Designing a minibinder against a Streptomyces DUF4440 protein

The binder covers a surface of the target, a DUF4440 domain-containing protein from Streptomyces, that runs from strands carrying arginine and tryptophan, across a helix, to a loop rich in glycine and proline. The binder itself has 64 residues, forming two helices and a short tail. Every structure and every effect on binding described here comes from computation, not experiment.

Target sequence: MTDRTSAISAAIRAELRLLDRAVRSSPALLAELLHPDFREFGSSGREWDRASVIAMLTEQGGASAPPPITTSKMRGVRLAPDVVQLTYDSDSNGRRAHRSSLWRLTDGRWLLFFHQGTLFD

Starting binder sequence: QRRRMTSLEELREFNRRERERREEFRRRKEALRRRGDPQLAAVIAEEAAQEARDQEFFYKNFGD

In silico complex, binder last:
């Protein structure tokens, strides 16, 4: 019981790292945080895996910086000794989504195993 | 075309076309600047409108 908060805090920090602009522009840093079997159902309805989500995040065209992403209502639940679920809302330039993430402890590291976003008004 | 493109293939096609549009605007602006052509302002406005459309398309279709 004593380390439940520690695992949740670690997963929240890792989630926030994935939202950081420098991390999102780095294939290497993204690969450090994504589980080999990572899957996502994106808020656009598209499916992504580890390789394609890295491409989606890092292969954007244009010179303009992407809009910042803010989060609210961040909550974590430790579903198992090696599984944390996070839920939160995101807002990027007025596009808002409910988000759910599953983090798995894998070889001593918390890696993102699954992410889903659902747009809302 | 019968085969459905994957999300990654669609993303890369969009990015390729967006890059080509940017390069074309760059060349057009350079030529107009070199000769002092008054149409430069119109091309700059056209470029800004296209960039806004490209950004909106990207976030609607790939912004996850």
């Amino acid at each position: 019981m004593t380390d439940r908060t520690s695992a949740i805090s670690a997963a929240i920090r890792a989630e926030l790292r994935l939202l950081d602009r420098a991390v999102r522009s780095s294939p290497a840093l993204l690969a450090e945080l994504l589980h080999p079997d990572f899957r996502e159902f994106g808020s656009s309805g598209r499916e992504w895996d580890r390789a394609s989500v890295i491409a989606m995040l890092t292969e954007q065209g244009g010179a303009s910086a992407p809009p910042p992403i803010t989060t609210s209502k961040m909550r974590g639940v430790r579903l198992a000794p090696d599984v944390v679920q996070l839920t939160y809302d995101s807002d990027s330039n007025g596009r808002r989504a409910h988000r759910s993430s599953l983090w798995r402890l894998t070889d001593g590291r918390w890696l993102l195993f699954f992410h889903q976003g659902t747009l809302f008004d | 075309q019968r085969r459905r493109m994957t999300s990654l293939e669609e993303l890369r096609e969009f990015n390729r076309r967006e890059r080509e549009r940017r390069e074309e605007f760059r060349r057009r602006k350079e030529a107009l600047r070199r000769r002092g052509d008054p149409q430069l302002a119109a091309v700059i406005a056209e470029e800004a409108a296209q960039e806004a459309r490209d950004q909106e398309f990207f976030y609607k279709n790939f912004g996850d």

Each variant is made from, and compared with, the parent sequence, meaning the best design so far. Substitutions are always in the binder.

1. Could you check whether L to Y at position 8, F to M at 58 and F to A at 62 give the target a stronger partner? In the parent sequence, L8 touches target S52, F58 target Q60, and F62 target R46 and W48. No, a far weaker partner is predicted. The variant has no reliable pose. Removing the ring at 62 may cost important packing, but the substitutions are not separated.

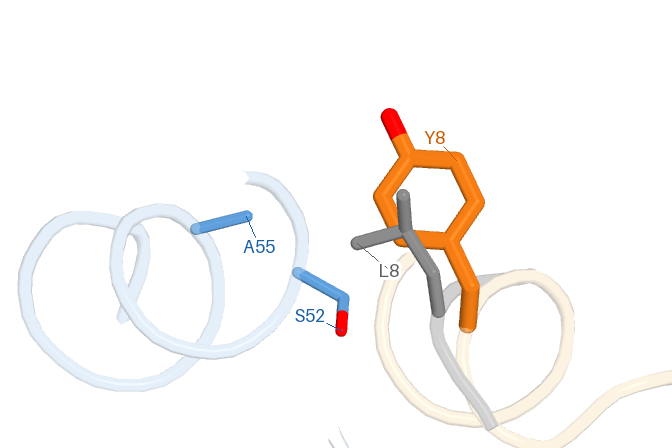
L to Y at position 8, overlaid on the parent pose, with the old side chain gray, the new one orange and target S52 and A55 blue. Each close-up shows one of several predicted models, with close polar atoms joined by dashes; the description keeps to bonds found in a majority of the models.

2. Is E to I at position 10, where the first helix forms a salt bridge with target R46, tolerated without loss of affinity? No, predicted affinity is lost. Isoleucine rests against R46 but cannot pair with its charge, and binder S7 loses its hydrogen bond to that arginine. New hydrogen bonds from binder S7 and N61 apparently do not compensate.

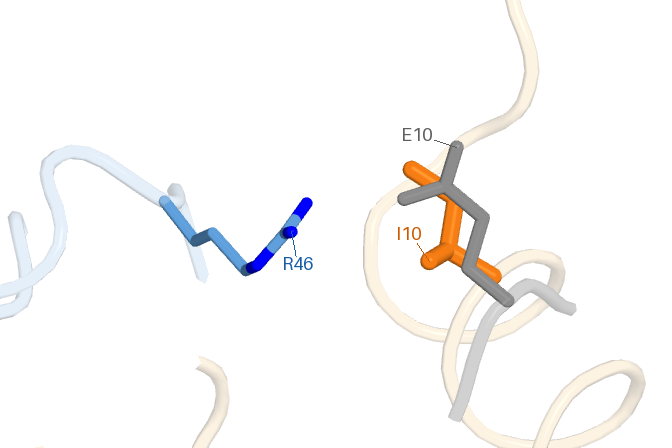
E to I at position 10, beside target R46.

3. Do N to Y at position 15 and F to Y at 62 improve recognition of the target? N15 hydrogen-bonds to the target backbone at E59 and G61, while F62 lies against target R46 and W48. No, predicted recognition worsens. The binder cannot be placed with confidence, so crowding at 15 and an unwelcome hydroxyl at 62 are only possibilities.

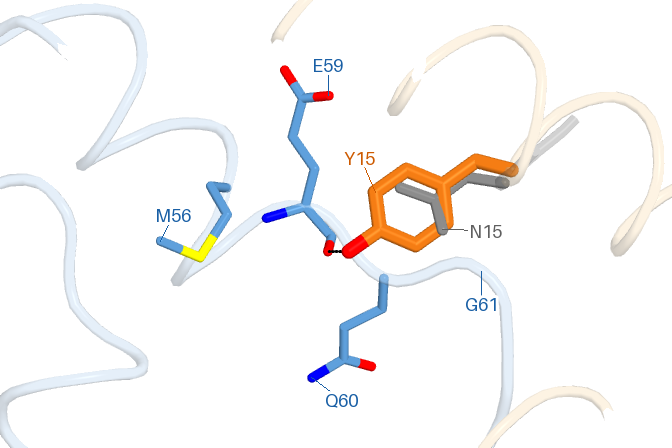
N to Y at position 15, with target M56, E59, Q60 and G61.

4. May I ask whether the variant with S to H at position 7, Y to V at 59 and F to D at 62 binds less or more avidly? S7 and F62 both meet target R46 and W48, while Y59 contacts target P67 and R95. Far less avidly, by prediction. No dependable pose emerges. Aspartate is probably a poor stand-in for a ring against tryptophan, though any of the three could contribute.

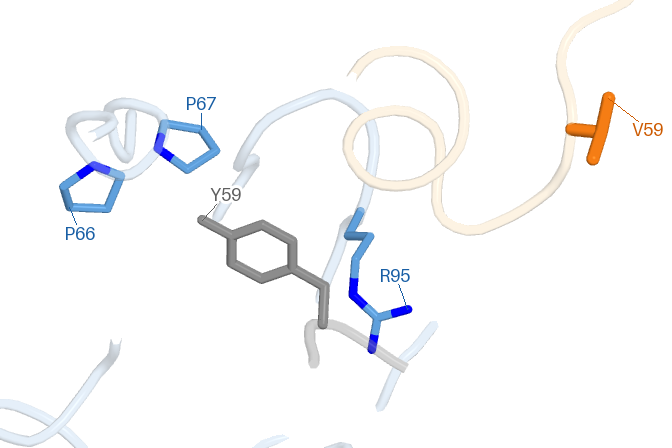
Y to V at position 59, overlaid on the parent pose near target P66, P67 and R95.

5. Do Y to D at position 59 and D to Q at 64 impair binding? Y59 rests on target P67, and the terminal D64 hydrogen-bonds to target S43, S44, W48 and R99 while lying near the like charge of E40. Yes, modelled binding is impaired. The pose is uncertain, but a short, charged aspartate would plausibly suit the nonpolar proline ring poorly.

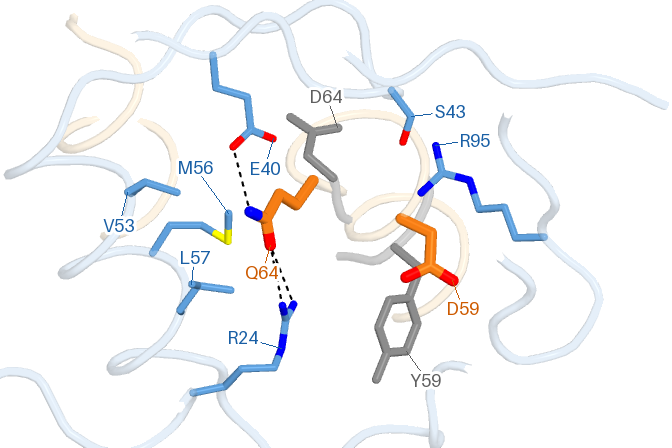
D to Q at position 64 and Y to D at 59, with target residues including R24, E40, S43 and R95.

6. Could you say whether Y to W at position 59, where the second helix meets target P67, is a favourable change? It is predicted to be about neutral, and the parent sequence stays. Tryptophan reaches target P66 as well as P67 and keeps the backbone hydrogen bond to target R95. A larger ring seems to add little here.

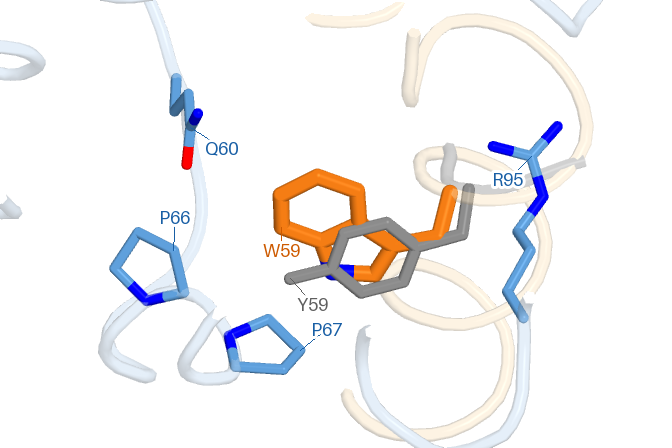
Y to W at position 59, with target Q60, P66, P67 and R95.

7. Do E to L at position 18 and R to V at 22 give the target a stronger partner? E18 touches target G61 and hydrogen-bonds to the backbone of G62, which binder R22 also touches. No, an equivalent one is predicted, and neither substitution is kept. L18 still meets target G61, while V22 makes no lasting contact, suggesting that the contacts with G62 contribute little.

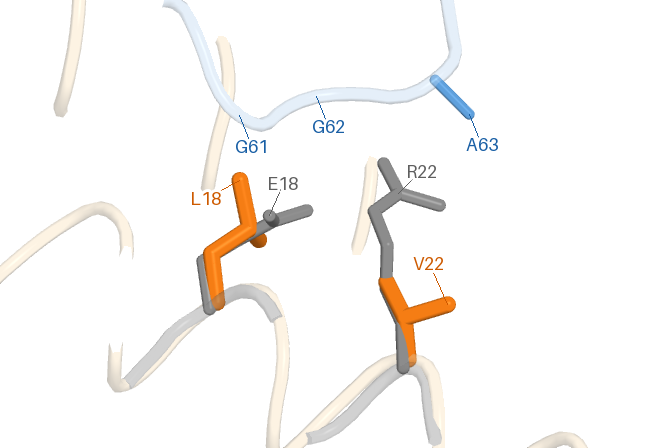
E to L at position 18 and R to V at 22, beside target G61, G62 and A63.

8. Are F to M at position 58 and F to H at 62 tolerated without loss of affinity? The first ring lies against target Q60, the second against target R46 and W48. No, computed affinity falls sharply, and no trustworthy pose remains. At least one phenylalanine appears important, perhaps because flexible methionine or the more polar histidine cannot reproduce its flat, nonpolar face.

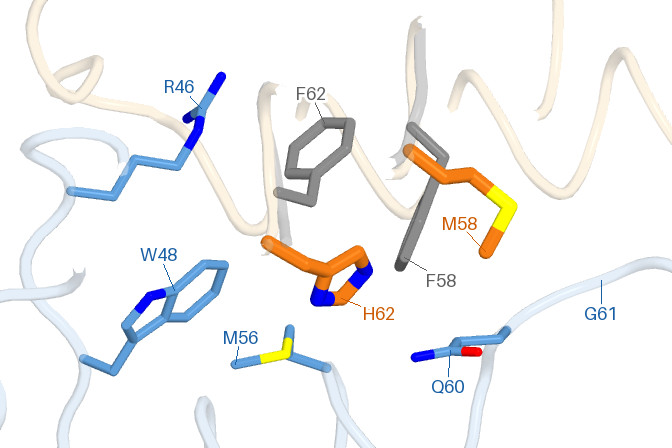
F to H at position 62 and F to M at 58, overlaid on the parent pose near target R46, W48, M56 and Q60.

9. Do N to D at position 15, F to Y at 62 and D to E at 64 confer improved recognition? N15 bonds to the target backbone at E59 and G61, F62 covers target R46 and W48, and D64 bonds around target S43 and S44. No, predicted recognition worsens greatly. Without a reliable pose the cause is unclear, although a new negative charge beside target E59 could be repelled.

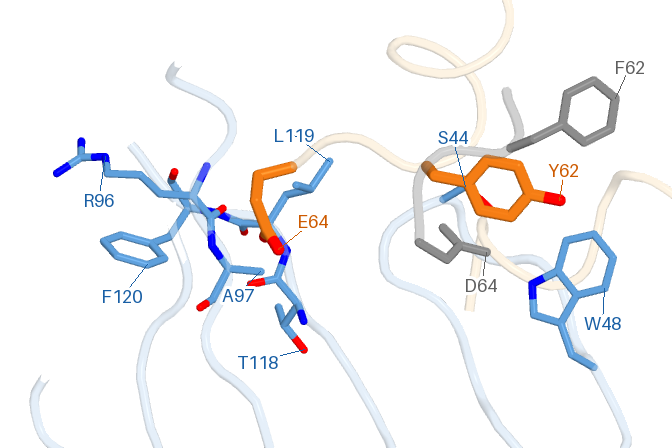
D to E at position 64 and F to Y at 62, overlaid on the parent pose with target residues including S44, W48 and F120.

10. Does the variant with S to Q at position 7 bind less or more avidly than the parent sequence? The serine hydrogen-bonds to target R46 and nestles against it and W48. Less avidly, according to the prediction. Its placement is uncertain, but this lone substitution suggests that the spot suits a small polar side chain better than a long one.

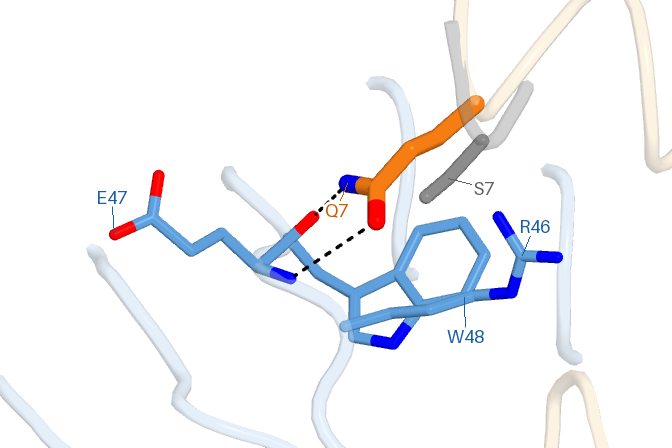
S to Q at position 7, with target R46, E47 and W48.

11. Do E to Q at position 10, R to Y at 22 and F to L at 58 impair binding? E10 pairs with target R46, R22 touches target G62, and F58 meets target Q60. Yes, predicted binding is severely impaired, with no convincing pose. Losing the salt bridge is a likely contributor, as in variant 2, though the other substitutions may add to the damage.

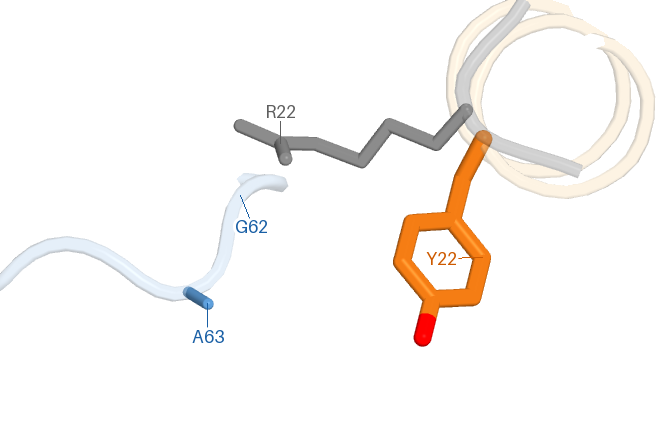
R to Y at position 22, overlaid on the parent pose beside target G62 and A63.

12. Is E to Q at position 51, a second-helix site with no lasting target contact, a favourable change? Yes, it is predicted to be favourable, and this variant becomes the parent sequence. Q51 makes no steady contact either. Elsewhere, binder G63 gains hydrogen bonds to target S44, and binder Y59 trades its hydrogen bond to target R95 for packing. The contacts do not explain how removing this charge helps.

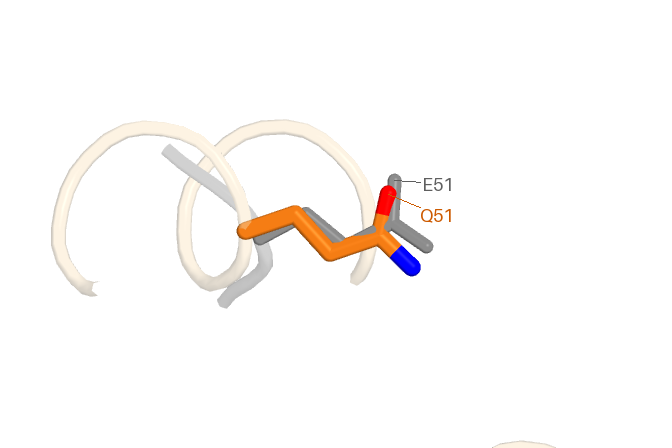
E to Q at position 51, with no target residue close enough to draw.

13. Could you check whether E to R at position 18 and D to Q at 64 give the target a stronger partner? In the current parent sequence, E18 only grazes target G61 and G62, while D64 forms a salt bridge with target R24 but sits near acidic E40. Yes, a stronger partner is predicted, and both are carried forward. R18 rests against target G61. Q64 hydrogen-bonds to target R24 and E40 and touches M56 and L57, plausibly turning repulsion into attraction, although its share is not isolated. Its presence here hints that the aspartate at 59 is the trouble in variant 5.

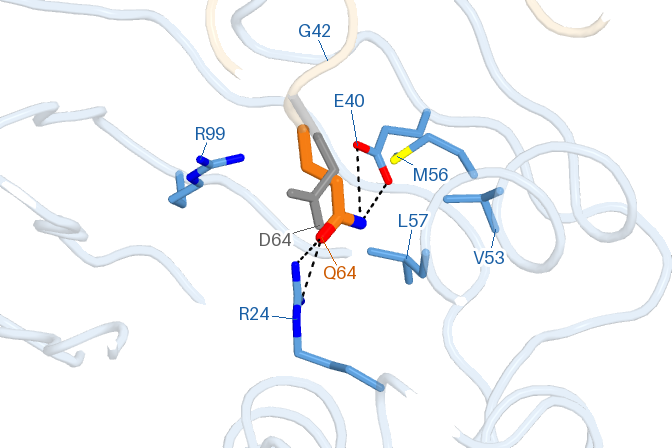
D to Q at position 64, with target residues including R24, E40, M56 and L57.

14. Are S to P at position 7 and Q to T at 64 tolerated without loss of affinity? S7 hydrogen-bonds to target R46, and Q64 to target R24 and E40. No, the predicted loss is large. P7 still touches target R46 and W48, and T64 keeps its backbone bonds, but the side-chain hydrogen bonds vanish at both sites. Proline lacks a hydroxyl, and threonine is probably too short to reach.

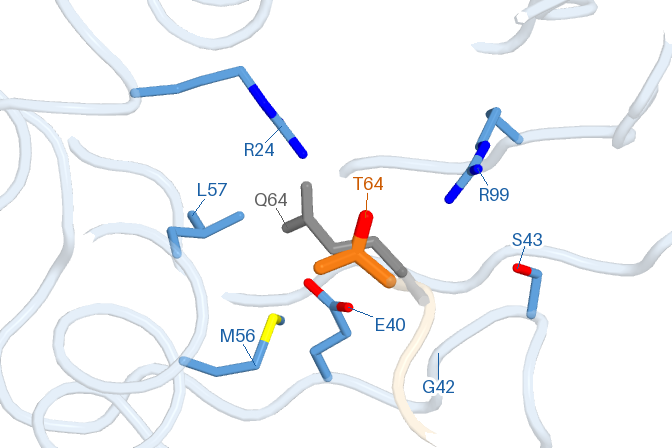
Q to T at position 64, with target residues including R24, E40, S43 and M56.

15. Do Q to A at position 55 and Q to Y at 64 improve recognition? Q55 brushes target A65, P66 and P67, while Q64 links target R24 and E40. No, modelled recognition worsens. Binder A55 loses touch with the loop, and Y64 lies against target L19, R24, I69, R99 and H115 without glutamine's side-chain hydrogen bonds. The new packing apparently fails to offset these losses.

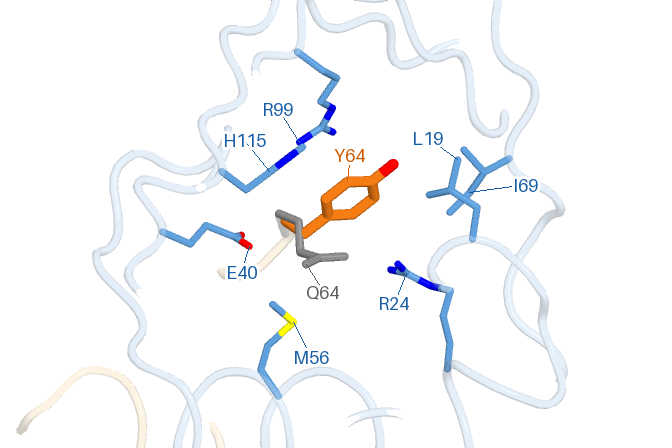
Q to Y at position 64, with target residues including L19, R24, I69 and H115.

16. May I ask whether the variant with E to Y at position 10 and R to P at 12 binds less or more avidly? The old residues form salt bridges with target R46 and E59, respectively. It is expected to bind far less avidly, and it cannot be reliably placed. Neither new residue can form a salt bridge, and proline may also distort the first helix.

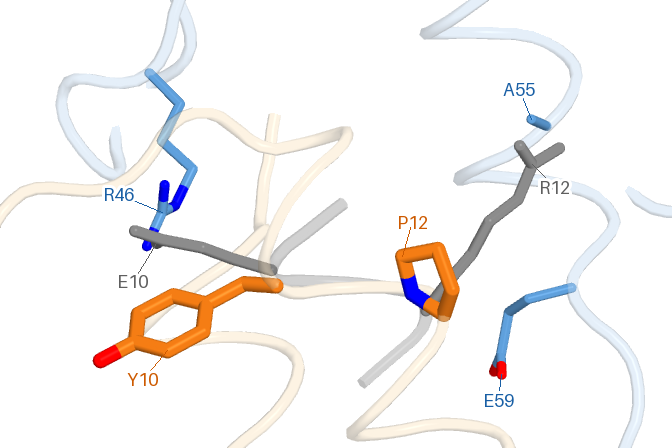
E to Y at position 10 and R to P at 12, with target R46, A55 and E59.

17. Do L to V at position 11, Q to I at 51 and Y to I at 59 impair binding? L11 rests on target M56, Q51 skims target A63, and Y59 meets target P67 and R95. No, they improve predicted binding, and all three enter the parent sequence. V11 touches target W48 and M56, I51 grazes target S64, and I59 stays against target P67. Binder Q55 also gains a hydrogen bond to the backbone of target A65. Compact nonpolar side chains may let the helices settle better, but none can be credited alone.

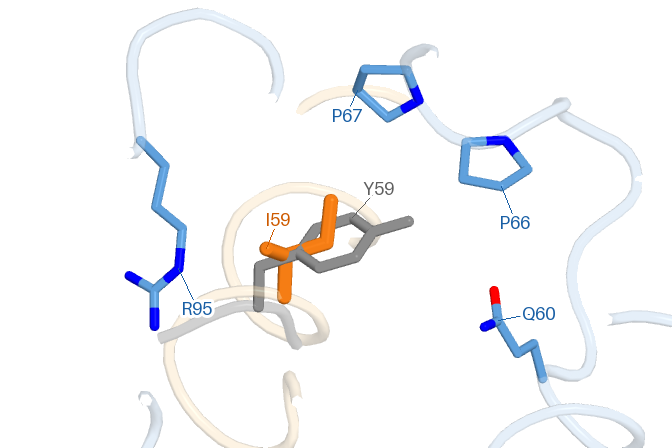
Y to I at position 59, with target Q60, P66, P67 and R95.

18. Could you say whether N to L at position 15 and Q to W at 55 are favourable for binding? N15 hydrogen-bonds to the backbone of target E59, while Q55 bonds to that of target A65 and touches P67. Yes, the pair is predicted to be favourable and is kept. L15 lies against target E59 and Q60. W55 spreads over target Q60, A65, P66 and P67, hydrogen-bonding to S64 and the A65 backbone, while binder R18 and R22 gain hydrogen bonds to the same loop. Tryptophan probably suits the prolines by offering a broad ring while retaining a hydrogen-bond donor, though leucine may share the credit.

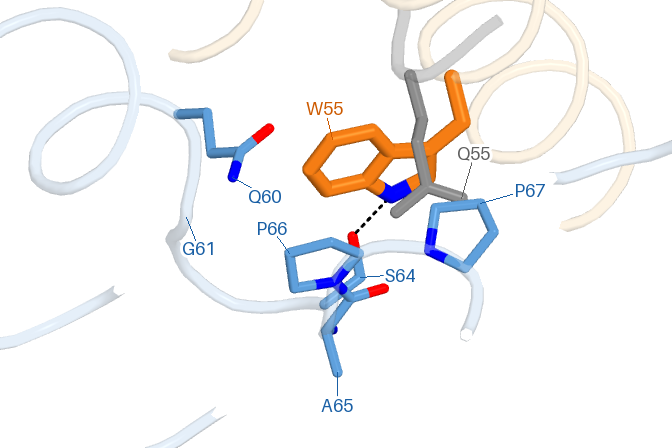
Q to W at position 55, with target Q60, G61, S64, A65, P66 and P67.

Variant 18 is the best design overall and is predicted to bind far better than the start. It carries L to V at position 11, N to L at 15, E to R at 18, E to I at 51, Q to W at 55, Y to I at 59 and D to Q at 64.

Final binder sequence: QRRRMTSLEEVREFLRRRRERREEFRRRKEALRRRGDPQLAAVIAEEAAQIARDWEFFIKNFGQ

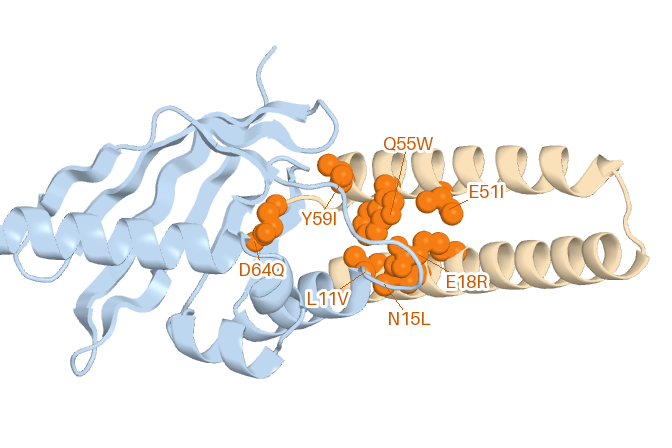
The final complex, with the target pale blue, the binder pale orange and side chains that differ from the start as orange spheres.

What does this target want from a binder? On the first helix, the predictions favour a small serine at 7 and an acidic residue at 10, both engaging target R46. These two preferences rest on single substitutions, whereas most others are inferred from combinations. The best design also pairs R12 with target E59 and sets nonpolar side chains at 8, 11 and 15 against the target's helix.

On the second helix, the predictions favour tryptophan at 55 over the target's proline loop, a side chain at 59 with enough nonpolar surface to meet target P67, phenylalanines at 58 and 62, and an uncharged residue at 51. In the tail, they favour backbone hydrogen bonds to target S43, S44 and R99, with glutamine at 64 reaching both target R24 and E40.

They argue against removing the salt bridges, putting proline in the first helix, enlarging position 7, or replacing glutamine at 64 with a short or bulky residue. Every variant that replaces F58 or F62 also fares worse, though always alongside other substitutions, so both rings are best left in place.